Researcher: The target is a cyclic nucleotide-binding domain-containing protein from Sphingomonadaceae.

Target sequence: MIERLRTLPGFEALDVEVLERIVARAPLRTVAPGQLVLAAGSVAEALFACIEGGLAEADGSALPPVYDAPGLLFGLAAPRDCLGAPAGATLLAIAKPHVFTIAREYPEFVVSLMHRNGTPR

Starting nanobody, numbered sequentially along the chain: QVQLVESGGGLVQPGGSLRLSCAASGFFPGKGIVIWVRQAPGKGPEWIAYIMDHVSVFRDDSTKGRFTISRDNAKNTLYLQMTSLKPEDTALYYCARAKPEWETQIYRGPGTQVTVSS

The predicted pose of the binder on its target:
Amino acid sequence: MIERLRTLPGFEALDVEVLERIVARAPLRTVAPGQLVLAAGSVAEALFACIEGGLAEADGSALPPVYDAPGLLFGLAAPRDCLGAPAGATLLAIAKPHVFTIAREYPEFVVSLMHRNGTPR
Amino acid sequence: QVQLVESGGGLVQPGGSLRLSCAASGFFPGKGIVIWVRQAPGKGPEWIAYIMDHVSVFRDDSTKGRFTISRDNAKNTLYLQMTSLKPEDTALYYCARAKPEWETQIYRGPGTQVTVSS
């Protein structure tokens, strides 16, 4: 699980101890194909990191495997529904306070999250 | 208590320039991340650029070539210098910072309107 998490956009620079704490603390969620993860207009309360499968919009367009950094970090409303991809997803739900604790020590984490996972619109 | 107040918006012709200001109180922007966001009528919010520890990051190359973000720590103020403005830049522009505390507090200003029209 730690190796999978390290391969995700934004997580590549984190120390193994930080990754171990994420795995130990963040709830694991199984998401069915098309299952709603975050509704349009909502502000994310957790950062969702896909360790298996993926996330998609209602029209089938792929979403980043780490979602929704602009919402979580800056309170921006999600522009569209975030759903489980057709293959479903297994994701870690990293709580907002934990994300900010990491961001305080690793500014590069925020840069990578916003640049690689902060899709337009 | 944290406050962000934007100013510098207005009506401008295509090709024109504006400099937006985000005055902050209750925190020091040099130690955190502050982002410029715009929201056009009928659209969701779109982040434009942010600055962190003297490094500026833009969402895409089209705004990077026309917009510049900067900070004046003595005035606790962030700036967004916009040039070569286009009608599609018409939006409410605001700055935001989310503090990592008990989480529901979102620090954003009321925004300043930018209208680009002939």

All structures and effects on binding here are a prediction model's presumably reasonable guesses, not measurements.

What do I33V and I35V in the binder's CDR1 do?

Modeller: Predicted binding is reduced, so the starting design stays the template. Both isoleucines rest against target F74, and I33 also meets target V110. Valine is one carbon shorter and may cover this hydrophobic patch less well, but the variant cannot be placed reliably.

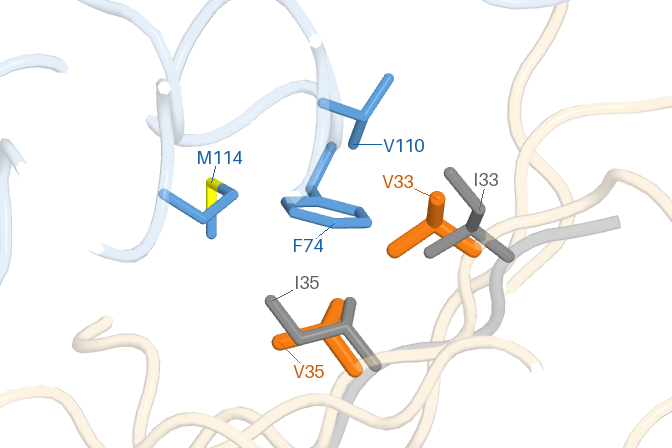
I33V and I35V near target F74, V110 and M114, with old side chains gray, new ones orange and target residues blue. Dashes in these pictures mark polar contacts in a single prediction; the text counts only contacts that most of the models share.

Researcher: And I33M, with E103M in CDR3?

Modeller: Predicted binding is essentially unchanged, and neither is kept. The flexible M33 retains target F74 and V110 and adds F100, but binder M52 loses target V111, perhaps offsetting that. Binder position 103 makes no lasting contact either way.

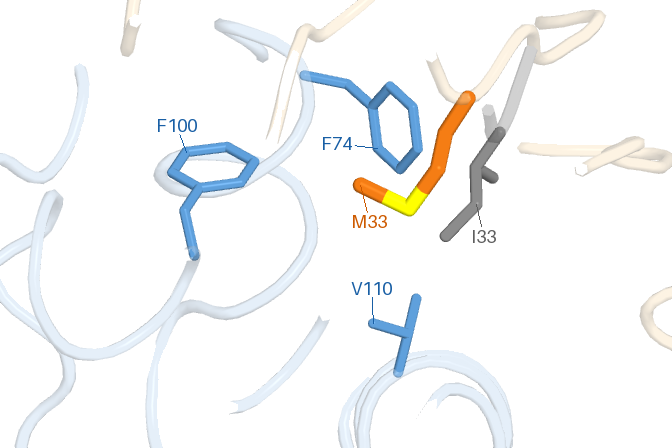
I33M beside target F74, F100 and V110.

Researcher: What about T104G, Q105T and I106R in CDR3?

Modeller: The calculation favors this variant, which becomes the template. None of the new residues holds the target steadily, although I106 lay against target F74 and G75. Instead, binder W47 gains target G118 and binder E101 gains target K96, so the benefit may be indirect.

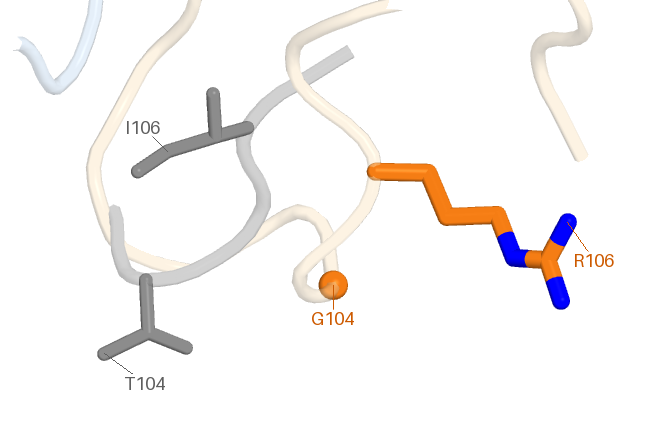
I106R and T104G, with the old binder laid onto the new pose.

Researcher: V57G in CDR2, with A98L in CDR3?

Modeller: Predicted binding improves, and both are carried forward. Leucine keeps alanine's contacts with target F74 and F100 and reaches L73, plausibly filling hydrophobic space. G57 gives up only glancing contacts. The binder also shifts, and its Y50 hydrogen-bonds to target H115, so neither substitution can take sole credit.

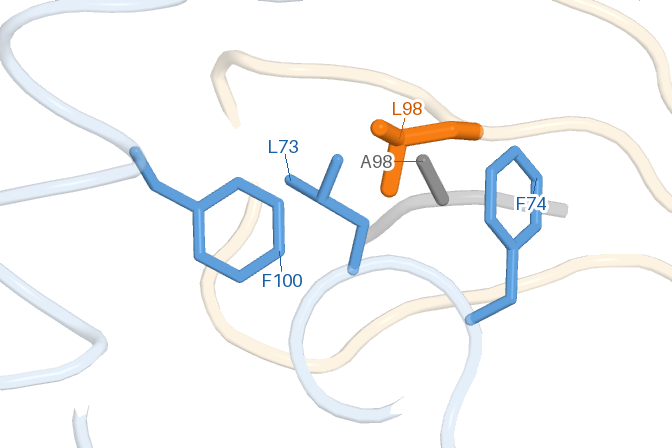
A98L among target L73, F74 and F100.

Researcher: How does I33V fare with E101D in CDR3?

Modeller: It is disfavored by the calculation. In this template I33 spans target F74, V110 and M114, whereas valine reaches only F74. The shorter D101 merely grazes target R104, which glutamate lay against. Either shortening could loosen the fit.

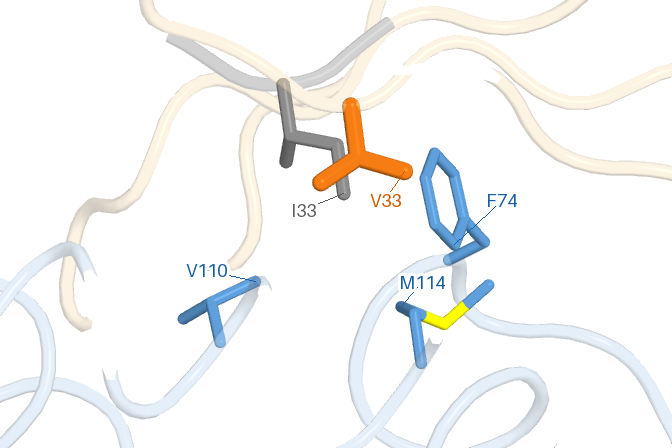
I33V with target F74, V110 and M114.

Researcher: I35R and L98W?

Modeller: Predicted binding is greatly reduced. No dependable pose emerges, so the cause is uncertain. Both original residues touch target F74; arginine would bring a charge to that nonpolar surface, and tryptophan may be too bulky.

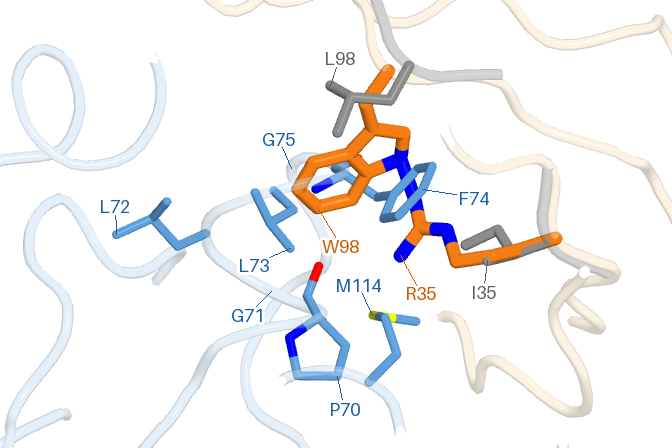
L98W and I35R laid onto the earlier pose, near target L73, F74 and M114.

Researcher: P100L and E103G, both in CDR3?

Modeller: Predicted binding stays about the same, and the template stands. Binder position 100 trades target A103 for P107 and V110, apparently an even exchange of nonpolar contacts. Position 103 only brushes target F100, before and after.

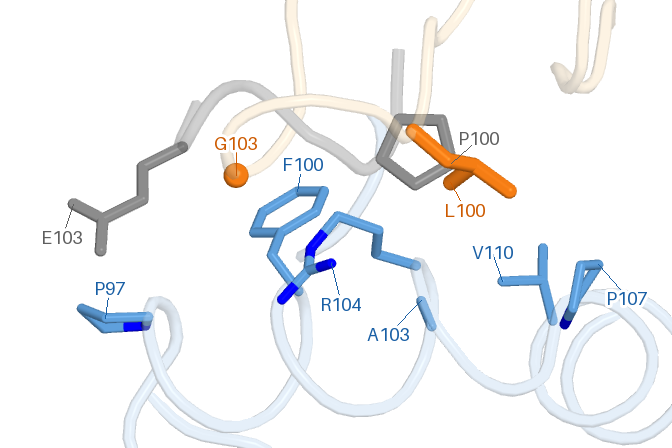
P100L and E103G near target F100, A103, P107 and V110.

Researcher: What happens with I33F and G104W?

Modeller: The calculation strongly disfavors them, and the variant has no trustworthy placement. A rigid ring may not fit where I33 meets target F74, V110 and M114. Tryptophan could also crowd or stiffen CDR3 where glycine skimmed target F100.

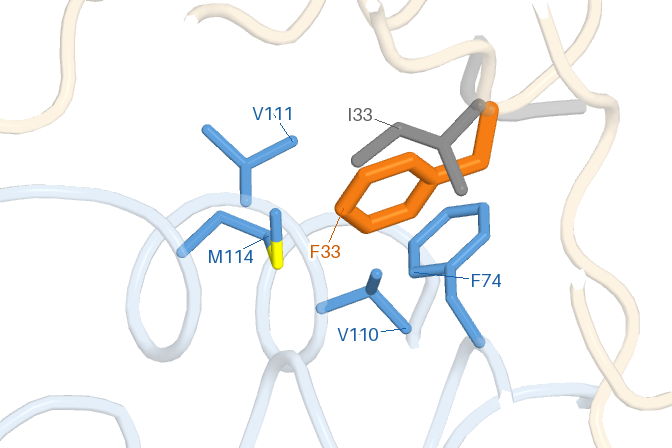
I33F laid onto the earlier pose, beside target F74, V110, V111 and M114.

Researcher: I35Y, with Y50V in CDR2?

Modeller: Predicted binding falls sharply. Y35 still touches target F74, but V50 keeps only target V111, losing M114 and H115, hydrogen bond included. The binder moves, and its I33 leaves target F74. Lost reach at 50 and added bulk at 35 could both contribute.

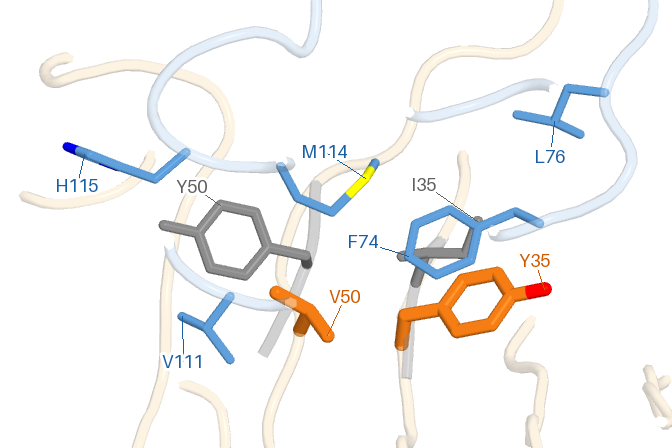
Y50V and I35Y with target F74, V111, M114 and H115.

Researcher: K31N in CDR1 and M52L in CDR2?

Modeller: This pair is favored by the calculation and joins the template. Position 31 has no stable contact either way, and L52 keeps target V111 while dropping P107. The pose shifts, letting binder K99 lie against target F74 and form backbone hydrogen bonds with target L73 and K96. That anchoring of CDR3 may explain the gain.

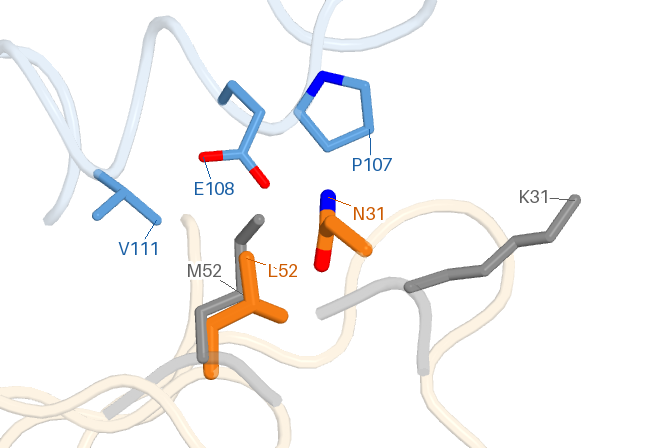
M52L and K31N, with target P107, E108 and V111.

Researcher: I33V and L98T, plus D53R in CDR2?

Modeller: Predicted binding is much reduced. V33 loses target V110, and R53 stays unengaged, like the aspartate. T98 hydrogen-bonds to the backbone of target L73 but loses F100. Binder K99's anchoring disappears as the pose moves, and the new bond seems a poor replacement.

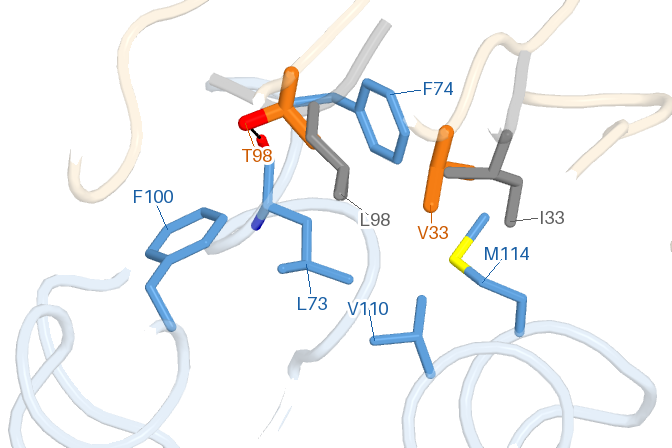
L98T and I33V near target L73, F74, F100 and V110.

Researcher: L98F with its neighbor K99R?

Modeller: The calculation disfavors them. F98 keeps leucine's partners and adds target V110, but R99 holds none of lysine's contacts in the shifted pose. Since those hydrogen bonds involve backbone, either substitution might act by displacing the loop.

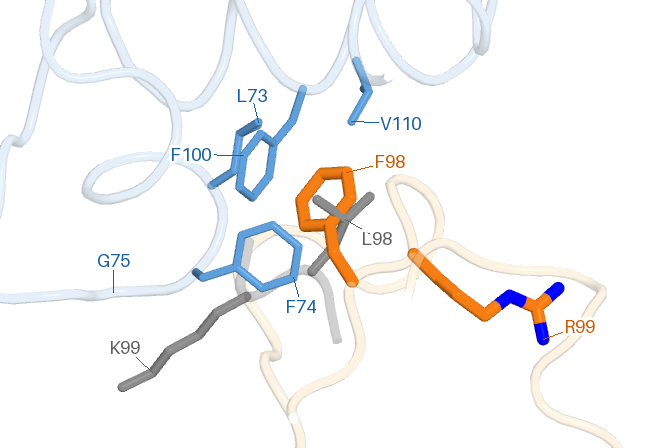
L98F and K99R beside target L73, F74, F100 and V110.

Researcher: What about I33V with P100L?

Modeller: There is a large drop in predicted binding. V33 lets go of target V110, and L100 only skims target F100, where proline sat closely. The binder shifts and its K99 loses its hydrogen bonds. P100L was tolerated in a variant predating those bonds, so proline's rigidity may matter more now.

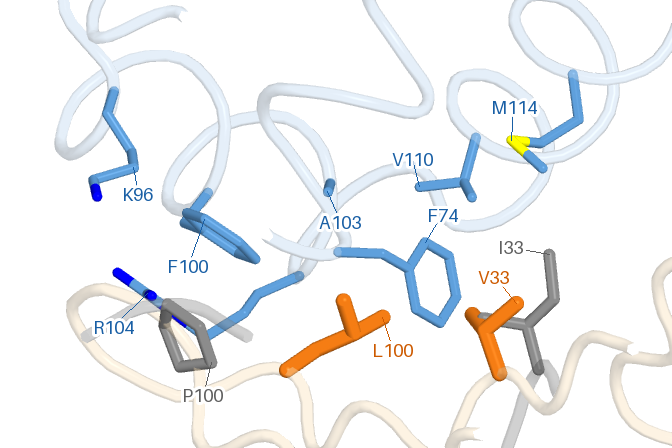
I33V and P100L near target F74, F100, A103, R104 and V110.

Researcher: And I33V with L98T?

Modeller: Predicted binding is reduced. V33 retains target F74 and V110, while the smaller, polar T98 loses target L73, plausibly weakening the hydrophobic fit. The decline is milder than when D53R accompanied this pair, although R53 had no steady contact.

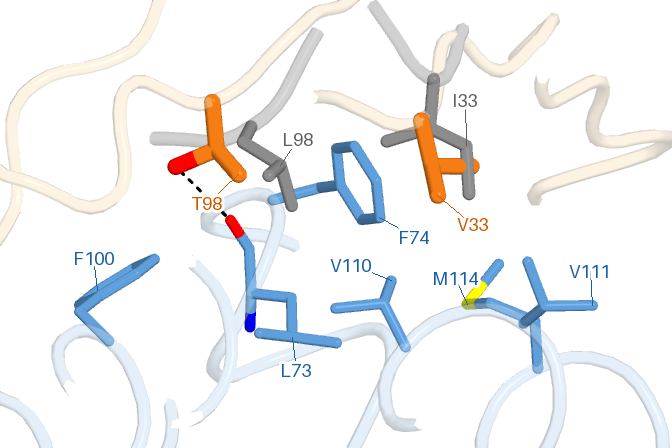
L98T and I33V among target L73, F74, F100 and V110.

Researcher: I33V with D53R?

Modeller: This variant is disfavored by the calculation. Contacts at the substituted positions are unchanged and do not explain it. Elsewhere, binder W102 loses target E45, and binder K99 sits near target K96, where the positive charges may repel.

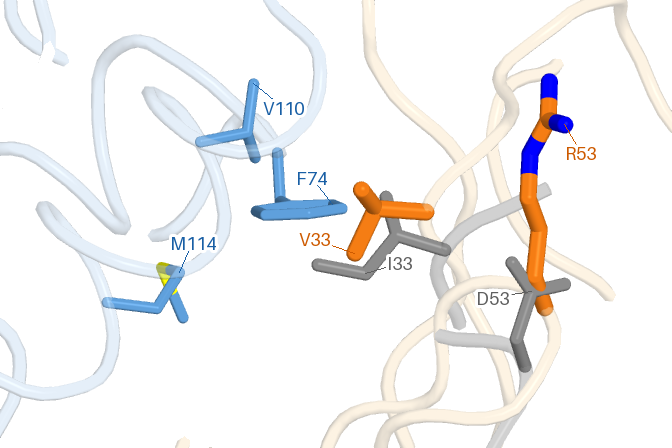
I33V and D53R, with target F74, V110 and M114.

Researcher: I33V, P100L and E101D together?

Modeller: They greatly reduce predicted binding. V33 loses target V110, which L100 picks up in place of F100, and D101 grazes target R104 instead of K96. The shifted pose breaks binder K99's bond to target L73 and puts binder R106 near the like-charged target K96, both plausible costs.

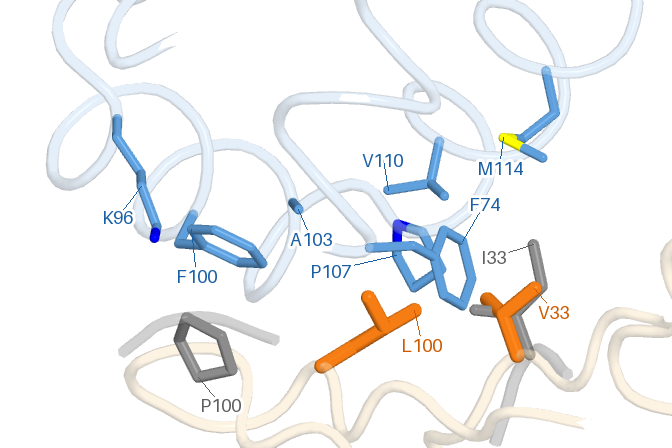
I33V and P100L with target F74, K96, F100 and V110.

Researcher: How about I33V with E103G?

Modeller: The calculation disfavors the pair. V33 keeps its partners, and G103 gains just a faint touch on target F100. The likelier cost is a change of pose that removes binder K99's hydrogen bonds and its contact with target F74.

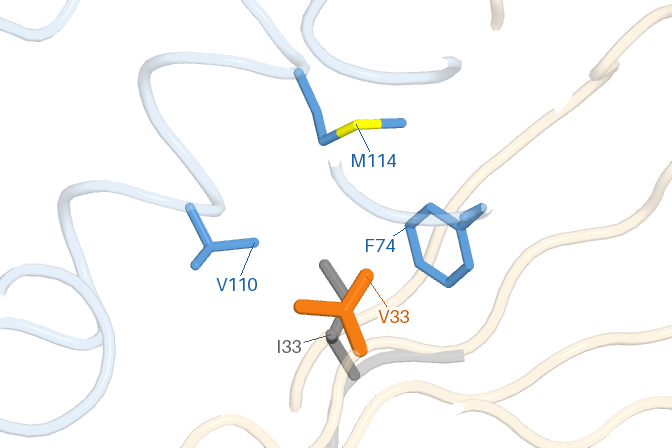
I33V near target F74, V110 and M114.

Researcher: F58N in CDR2, with E101D?

Modeller: Predicted binding is sharply reduced. Direct contacts say little: position 58 holds the target in neither form, and 101 swaps a light touch on target K96 for one on R104. The binder moves and loses its K99 anchoring, suggesting an effect on loop shape.

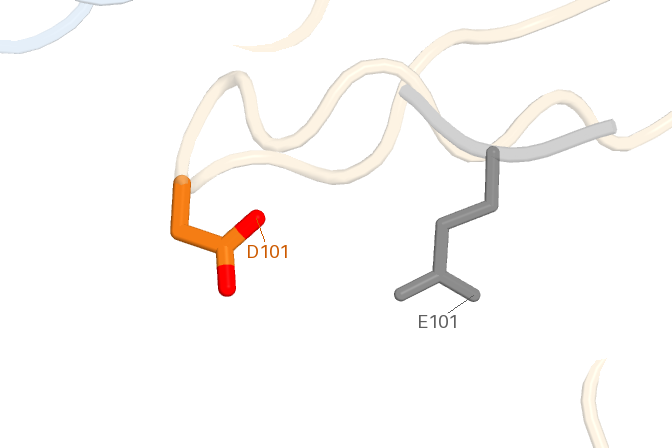
E101D, with the old binder laid onto the new pose.

Researcher: L98T with P100L?

Modeller: They are disfavored by the calculation. T98 keeps leucine's partners and hydrogen-bonds to the backbone of target L73, while L100 adds target A103 and a backbone hydrogen bond to R104. But in the altered pose binder K99 leaves target L73 and F74, and binder Y50 leaves target V111, which apparently outweighs the gains.

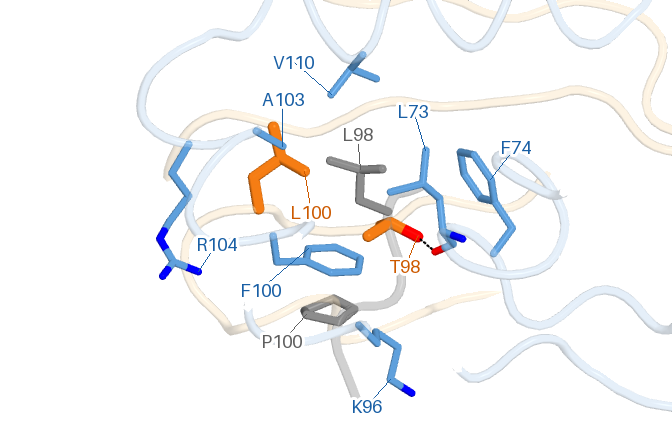
L98T and P100L near target L73, F74, F100, A103 and R104.

Researcher: Which design is best overall?

Modeller: The template carrying K31N, M52L, V57G, A98L, T104G, Q105T and I106R. Its predicted binding is greatly improved over the start, with moderate confidence in the modelled interface.

Its sequence: QVQLVESGGGLVQPGGSLRLSCAASGFFPGNGIVIWVRQAPGKGPEWIAYILDHVSGFRDDSTKGRFTISRDNAKNTLYLQMTSLKPEDTALYYCARLKPEWEGTRYRGPGTQVTVSS

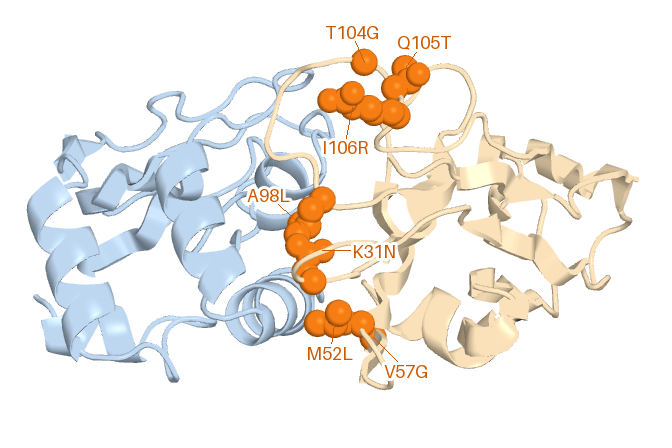
The whole final complex, with the target pale blue, the binder pale orange and side chains that differ from the start as orange spheres.

Researcher: What does this target want from a binder?

Modeller: The predictions favor medium-sized aliphatic side chains around target F74, supplied by binder I33, I35 and L98, with the leucine also covering target L73 and F100. Framework residues extend this nonpolar surface: V37 and P45 meet target L76, and W47 meets target P70 and M114. In CDR2, aromatic Y50 spans target V111, M114 and H115, while binder L52 rests on V111.

They also favor a CDR3 shape that lets binder K99 form backbone hydrogen bonds with target L73 and K96, with binder P100 against target F100. Every variant losing that anchoring is disfavored, even when it gains other contacts.

The predictions argue against valine at binder position 33, threonine at 98, aromatic bulk at 33, 35 or 98, charge at 35, and shrinking Y50. Each of these came with other substitutions, so their individual costs remain inferences.